# Substitutions at the interface of a nanobody and an anti-sigma factor antagonist

The surface covered by the nanobody was a largely helical patch of its target, an anti-sigma factor antagonist. Leucine, valine and glycine residues made up much of it, interspersed with serines and accompanied by charged residues in the adjoining loops. All structures and outcomes described here were computed, so each change in binding is a prediction and not a measurement.

Target sequence: MISHLTQGSLCAHYKGRKMLAEIRQREGIIVIRPTGRMIGAANAELRQQITEELEEHFEAPKVLFNLEAVTRMDSSGLGTLVSAHVTTSRKGGRTALVNAGAHIRNLLVLGRLMTVFETYETEDEAVLAMTAE

Starting nanobody: QVQLQESGGGLVQAGGSLRLSCAASGSISGAILVGWYRQAPGKLRELVAAIFGGGITLYADSVKGRFTISRDNAKNTVYLQMNSLKAEDTAVYYCNALLDEDDDPNFYWGQGTQVTVSS

Predicted complex (target, then binder):
Amino acid sequence: MISHLTQGSLCAHYKGRKMLAEIRQREGIIVIRPTGRMIGAANAELRQQITEELEEHFEAPKVLFNLEAVTRMDSSGLGTLVSAHVTTSRKGGRTALVNAGAHIRNLLVLGRLMTVFETYETEDEAVLAMTAE
Amino acid sequence: QVQLQESGGGLVQAGGSLRLSCAASGSISGAILVGWYRQAPGKLRELVAAIFGGGITLYADSVKGRFTISRDNAKNTVYLQMNSLKAEDTAVYYCNALLDEDDDPNFYWGQGTQVTVSS
């Protein structure tokens, strides 16, 4: 549930935007952990959050989606992952996924998108693979 | 069940243009993705362009800036505008749609249309 912003102190910490994913860095990798349902209008805000993060990285960003907390994904949700990949690739970087549930994995296989995204079983495996270069 | 029928292929000179159309027998407005793939002789079928929800498009690097994918939900049709064609674009082009029917996603293919680019 999104709370109404009160008083100026909360506005000073946020650009008037909701934080729909935890974004952190690990060994030079941008780890993005969305939570909940990646469906409908929520994806527009999430895409904007991700785009703003990636605009601060000009050369070969390494992006890892940890999908462990994603319960559902529709076409817009898959589009969100693709949008991040497009942005990352334009900058010479790479994109990987971990902890995708069976539903998400099935969508990737059927859409022939496994060659678009590197996939790993755990975040530790992904970090190891992405830092070995 | 959805059936896809491609049209618009043919022989064209390098530098020319073609517009491929894909008519669907059922609604594809709720599809997870709709797209175009191609297969040249002796190669695996590869993604050319796809549309996802929210208007997000994905293009193969080899076609960026030259090809444009679009859809018309009222006509239940997907298009691929191909400009500045090169000999390397010669392939059979397939339309597809991925539909998630009751958490059982199915991928539907057309029969393909030949595009041949001569120099």

Residues are numbered sequentially along each chain, not by an antibody scheme. Initially, the nanobody's first binding loop, CDR1, met target Ser75 and Leu107, CDR2 covered the helix around target Val82, and CDR3 lay over target Leu107, Leu110 and Gly111. Each mutant was made from, and compared with, the best design so far, termed the template.

## 1. F52Y/L98F

The double substitution F52Y/L98F lowered predicted affinity. In the template, Phe52 of CDR2 rested against target Leu78, Gly79, Val82 and Leu113, and Leu98 of CDR3 against target Leu110. The mutant could not be placed reliably. A hydroxyl in nonpolar surroundings or extra bulk at position 98 may have been responsible.

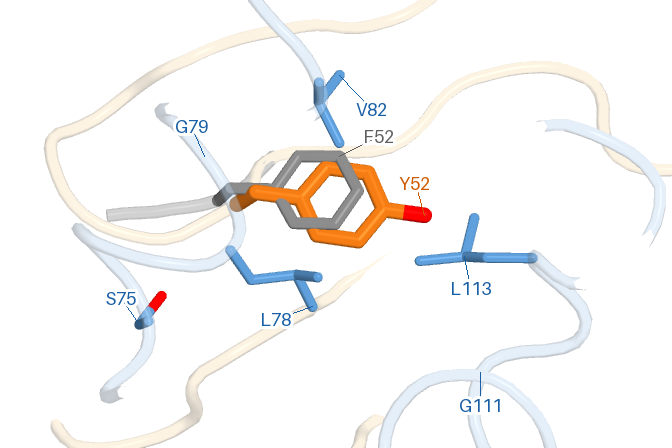
F52Y, with the mutant laid onto the template's pose, showing the old side chain in gray, the new in orange and target residues including Leu78, Val82 and Leu113 in blue. In every panel, a dashed line is a polar contact in that particular model; only those that persist from model to model count as bonds in the text.

## 2. A31Y/I32N

With A31Y/I32N in CDR1, predicted affinity rose, and the mutant became the template. Both positions lost their backbone hydrogen bonds to target Ser75; Asn32 still touched that serine, while Tyr31 had no consistent partner. The nanobody shifted, bringing its Leu98 against target Ser75 and its Asp100 near the like-charged target Asp74. These contacts did not readily explain the gain, and neither substitution could be credited alone.

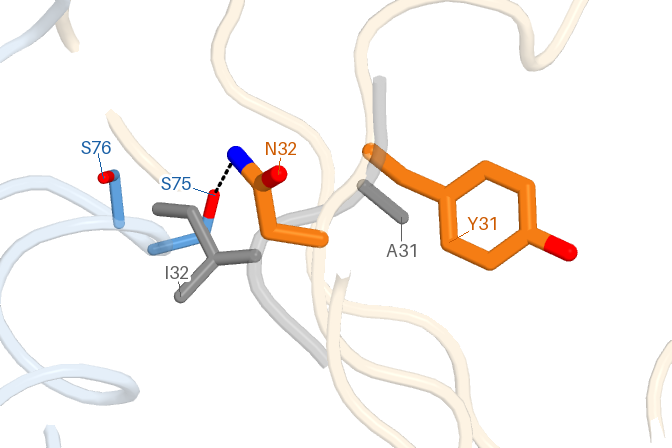
A31Y/I32N near target Ser75 and Ser76, with the previous nanobody laid onto the new pose.

## 3. L98Q

L98Q gave a poorer predicted binder. Glutamine lay against target Ser75 just as leucine had, so the contacts offered no clear cause. A polar amide may have been more costly than a hydrocarbon to shield from water at this CDR3 position.

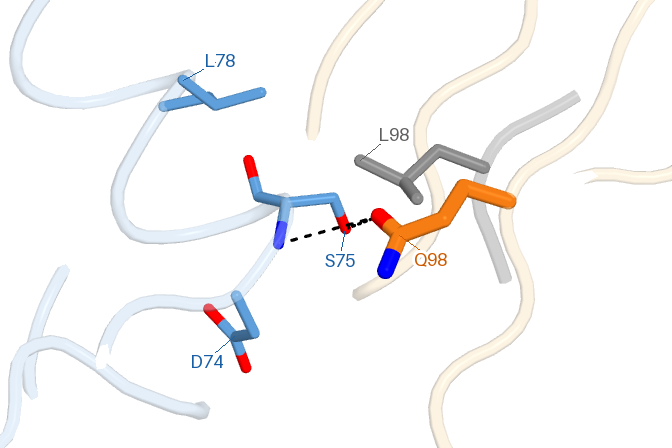
L98Q beside target Asp74, Ser75 and Leu78.

## 4. F52L/D100Y

Predicted affinity fell sharply with F52L/D100Y. The template's Phe52 had covered target Leu78, Gly79 and Val82, while its Asp100 touched target Asp74 and hydrogen-bonded to target Ser75. No dependable arrangement emerged for the mutant. Losing the ring, losing the small hydrogen-bond acceptor, or both could have accounted for this.

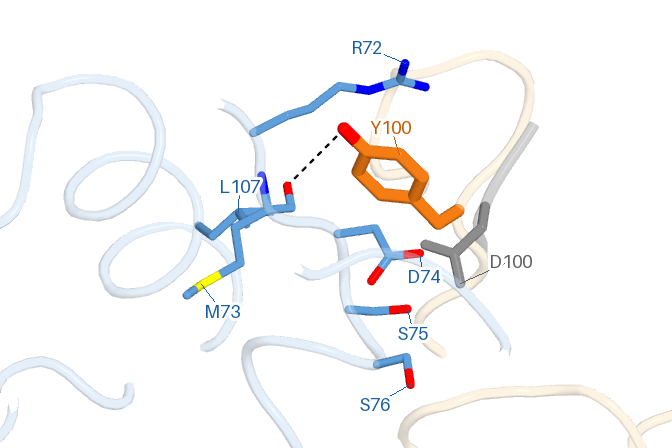
D100Y with target Arg72, Asp74, Ser75 and Leu107.

## 5. N32S/L58A

The N32S/L58A mutant was a much poorer predicted binder. Its position on the target was uncertain, whereas the template had set Asn32 against target Ser75 and Leu58, in CDR2, against target Val82 and Val116. Alanine was probably too short to reach those valines, although the serine could also have contributed.

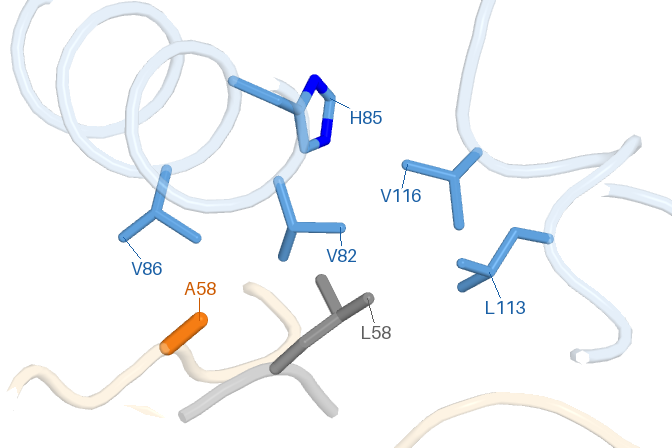
L58A facing target Val82, Val86 and Val116.

## 6. N32L

N32L raised predicted affinity and was carried forward. Where asparagine had touched only target Ser75, leucine reached target Leu78 and Leu107 and hydrogen-bonded to Ser75 through its backbone. The pose shifted again: nanobody Gly53 gained backbone hydrogen bonding to that serine, Phe52 regained target Leu113, and Asp100 moved away from target Asp74. Better nonpolar packing and relief of charge repulsion plausibly both helped.

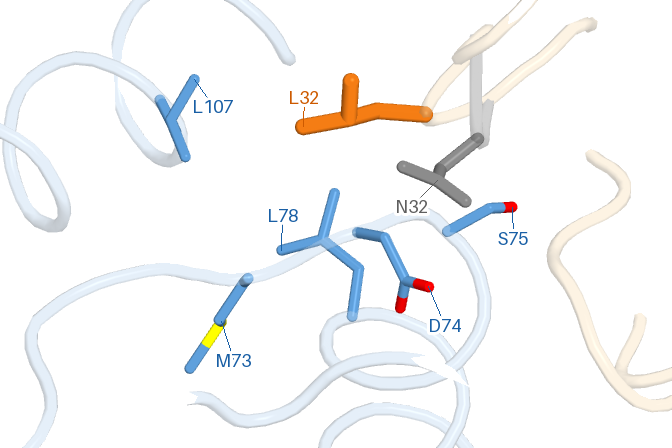
N32L among target Ser75, Leu78 and Leu107, with the previous nanobody laid onto the new pose.

## 7. L58V/L98N

A large fall in predicted affinity followed L58V/L98N. Nanobody Leu58 had contacted target Val82 and Val116, and Leu98 had returned to target Leu110 in this template. The mutant had no well-defined binding mode. Both replacements shortened a hydrophobic side chain or made it polar, which may have loosened the packing at either site.

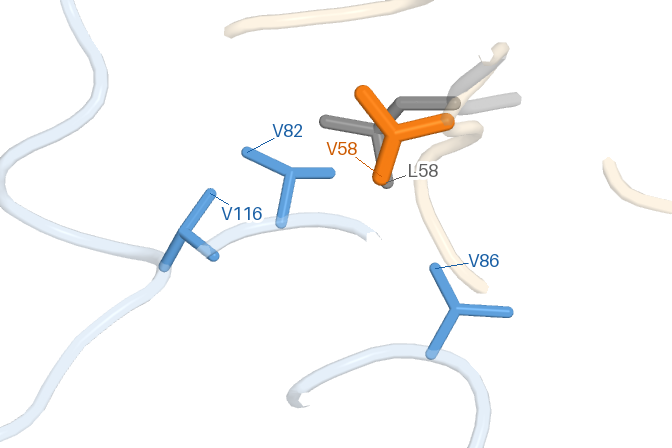
L58V opposite target Val82, Val86 and Val116.

## 8. F52V

F52V produced a far poorer predicted binder. Valine kept contact with target Gly79 and Val82 but, unlike phenylalanine, did not reach Leu78 or Leu113. Nanobody Leu32 also parted from target Leu78, and both it and Gly53 lost backbone hydrogen bonding to target Ser75. The ring thus appeared to cover the nonpolar patch while also helping to seat neighbouring residues.

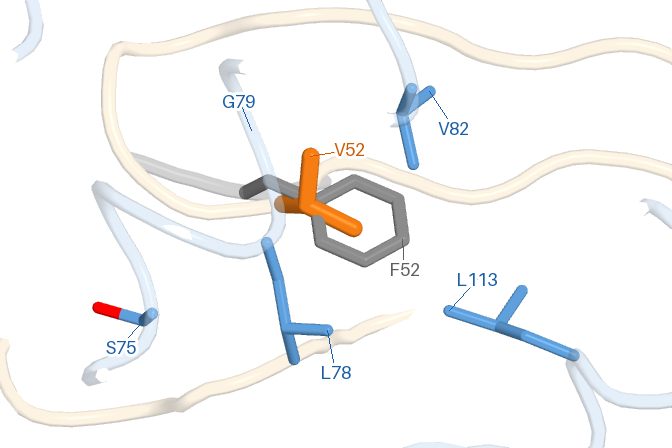
F52V against target Leu78, Gly79, Val82 and Leu113.

## 9. L32I

Predicted affinity fell when L32I restored the starting residue. Isoleucine retained the backbone hydrogen bond to target Ser75 and the contact with Leu78, but leaned on target Asp74 and Ser75 instead of Leu107. Nanobody Phe107 also lost target Arg112. Because the two side chains are isomers, the difference probably lay in shape, with isoleucine branching closer to the backbone.

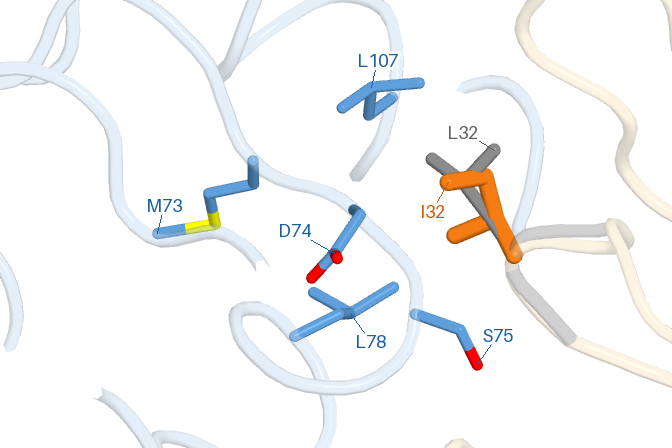
L32I alongside target Asp74, Ser75, Leu78 and Leu107.

## 10. L58G

L58G reduced predicted affinity greatly. Glycine removed the side chain that had met target Val82 and Val116, and the complex could no longer be modelled with confidence. As a single substitution, it supported a role for that hydrophobic contact, though added flexibility in CDR2 may also have mattered.

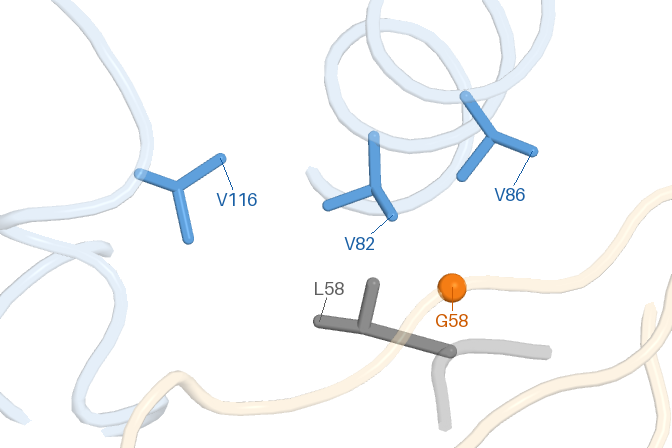
L58G near target Val82, Val86 and Val116.

## 11. Y31I

The Y31I mutant was a poorer predicted binder than the template. Tyrosine and isoleucine each only grazed target Ser75, so direct contacts did not explain the result. An effect on the conformation of CDR1 remained possible.

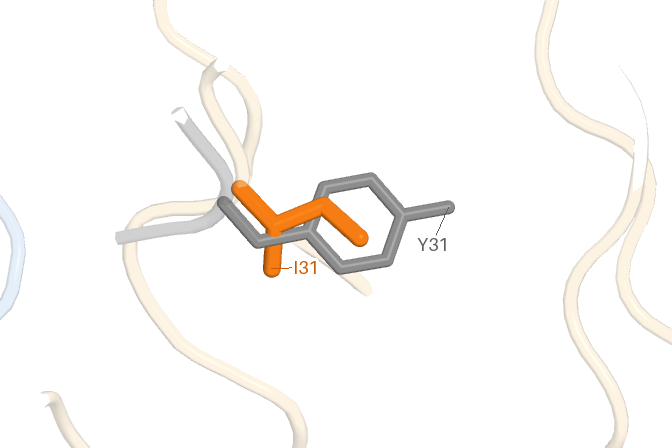
Y31I, with no target residue close enough to be drawn.

## 12. D100Y

Made on its own, D100Y caused a steep fall in predicted affinity. In this template, Asp100 hydrogen-bonded to target His103 and lay against target Leu107; with tyrosine, no trustworthy pose was found. A compact carboxylate is a suitable partner for histidine, and the much larger phenol probably could not reproduce its geometry.

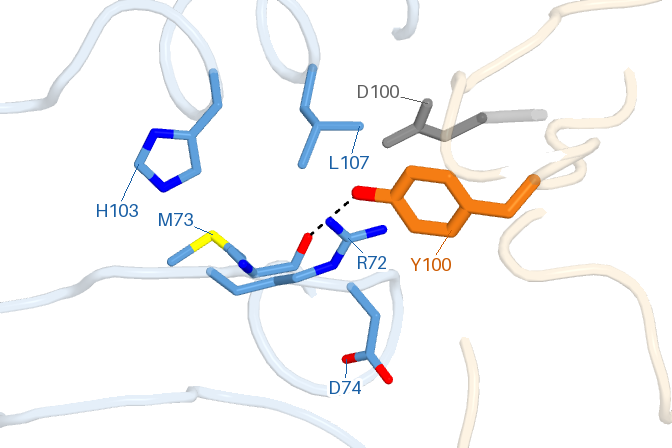
D100Y beside target Arg72, Asp74, His103 and Leu107.

## 13. P105T

P105T left the nanobody a much poorer predicted binder. Pro105 had nestled against target His103, Leu107 and Leu110, but the mutant's placement was unresolved. Proline offers a nonpolar ring and also restricts the backbone, so threonine may have cost both the packing and the shape of CDR3.

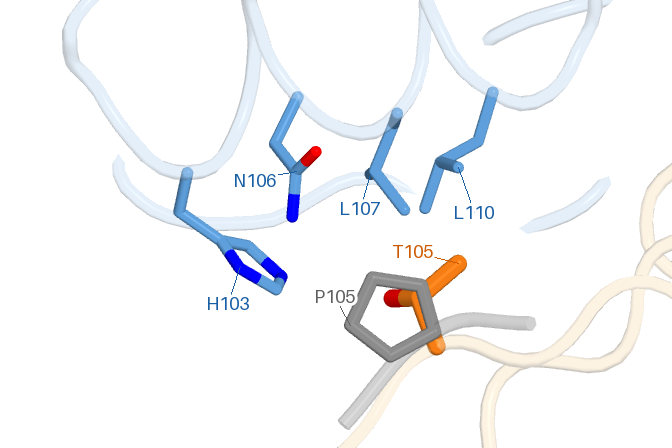
P105T near target His103, Leu107 and Leu110, with the mutant laid onto the template's pose.

## 14. L32M

Predicted affinity dropped markedly with L32M. Methionine kept target Leu107 and touched Asp74 and Ser75, but gave up leucine's contact with target Leu78 and its backbone hydrogen bond to Ser75. Nanobody Gly53 lost its bond to the Ser75 backbone, and Asp100 lost target His103 and Leu107. Hydrophobicity alone seemed insufficient, the longer, flexible chain perhaps unsettling the adjacent loops.

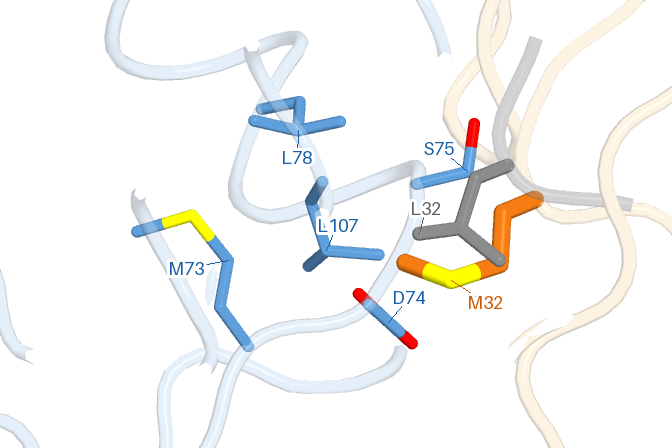
L32M among target Asp74, Ser75, Leu78 and Leu107.

## 15. L98W/F107M

The CDR3 pair L98W/F107M yielded a far poorer predicted binder. Trp98 extended beyond leucine's partner, target Leu110, to Ser75, Leu78, Leu107 and Gly111. Nanobody Met107 kept target Leu110 but lacked phenylalanine's contacts with Gly111 and Arg112. In the shifted pose, nanobody Leu32 lost target Leu78 and Leu107, Gly53 lost its bond to the target Ser75 backbone, and Asp100 again approached target Asp74. Tryptophan may have gained its contacts by displacing Leu32, but its effect was not separable from that of methionine.

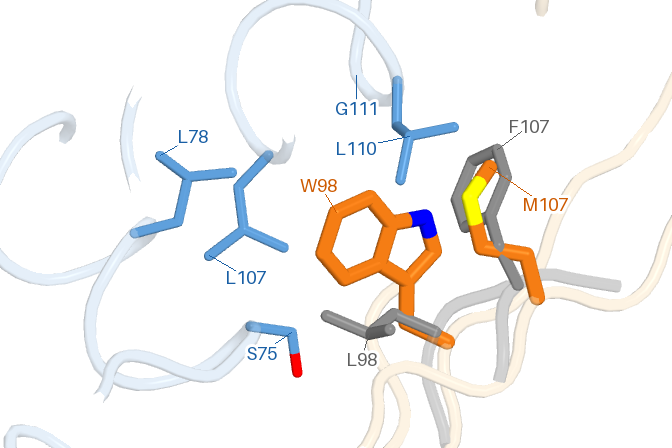
L98W/F107M with target Leu78, Leu107, Leu110 and Gly111, the previous nanobody being laid onto the new pose.

## 16. Y31F/G54V

Y31F/G54V lowered predicted affinity substantially. Nanobody Tyr31 had only brushed target Ser75, as Gly54 had target Arg47, and the mutant lacked a reliable pose. Such marginal contacts explained little. Valine may have crowded or strained CDR2, although loss of the tyrosine hydroxyl could not be excluded as a cause.

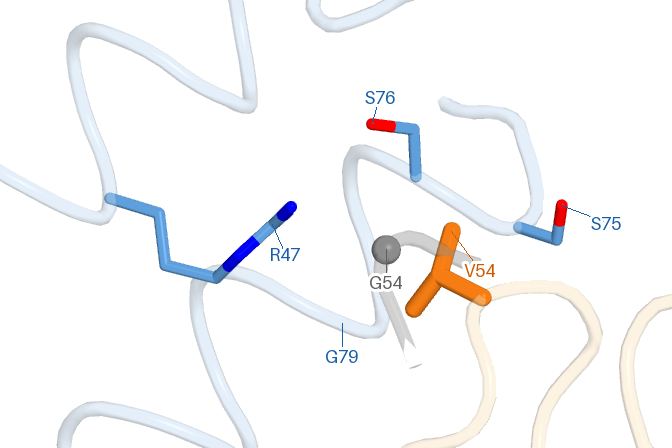
G54V near target Arg47, Ser75, Ser76 and Gly79.

## 17. D103Y

D103Y gave a better predicted binder and was retained. Both aspartate and tyrosine at this CDR3 position lay against target His103; the aspartate's initial salt bridge to target Arg72 was already absent from the template. An aromatic ring may have offered the histidine a broader surface. Nanobody Leu32 and Gly53 nevertheless each lost a backbone hydrogen bond to target Ser75, so the contacts alone did not establish why the design improved.

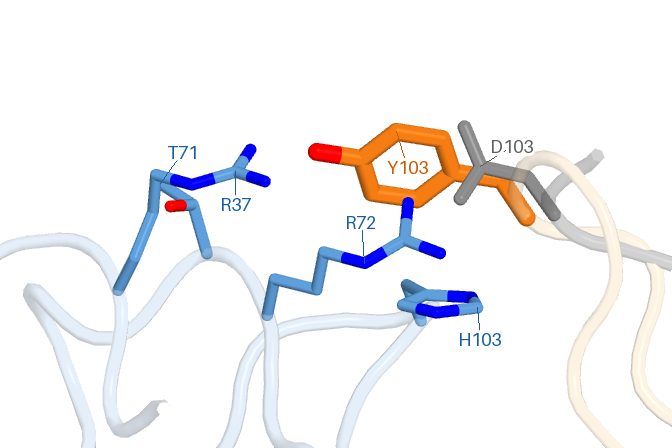
D103Y with target Arg37, Thr71, Arg72 and His103.

## The resulting design and the preferences of the target

The best design overall carried A31Y/I32L/D103Y and was a far better predicted binder than the starting nanobody, with a confidently modelled interface.

Final nanobody: QVQLQESGGGLVQAGGSLRLSCAASGSISGYLLVGWYRQAPGKLRELVAAIFGGGITLYADSVKGRFTISRDNAKNTVYLQMNSLKAEDTAVYYCNALLDEDYDPNFYWGQGTQVTVSS

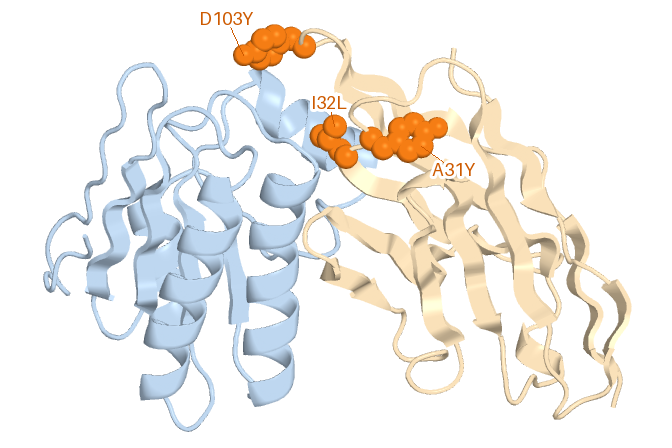
The whole final complex, with the target in pale blue, the nanobody in pale orange and the side chains of A31Y/I32L/D103Y as orange spheres.

The predictions favor a closely fitted hydrophobic centre. On the nanobody, this means phenylalanine at 52 over target Leu78, Gly79, Val82 and Leu113; leucine at 58 against target Val82 and Val116; and leucine at 32 bridging target Leu78 and Leu107. In CDR3 they favor aspartate at 100 to hydrogen-bond with target His103, tyrosine at 103 against the same histidine, proline at 105 beside target Leu107 and Leu110, and leucine at 98 near target Leu110. Tyrosine is preferred to isoleucine at 31, for unclear reasons. Nanobody Tyr37, Gly53, Ile56, Phe107 and Trp109 complete the interface, with Gly53 still bonded to the target Ser75 backbone, but none was tested alone.

The predictions argue against trimming the side chains at 52 and 58, introducing a polar amide at 98, placing a bulky ring at 100, or exchanging the proline at 105 for threonine. At 32, even isoleucine and methionine fell short of leucine, which suggests that this surface favors nonpolar side chains of a particular length and branching that leave neighbouring contacts in place.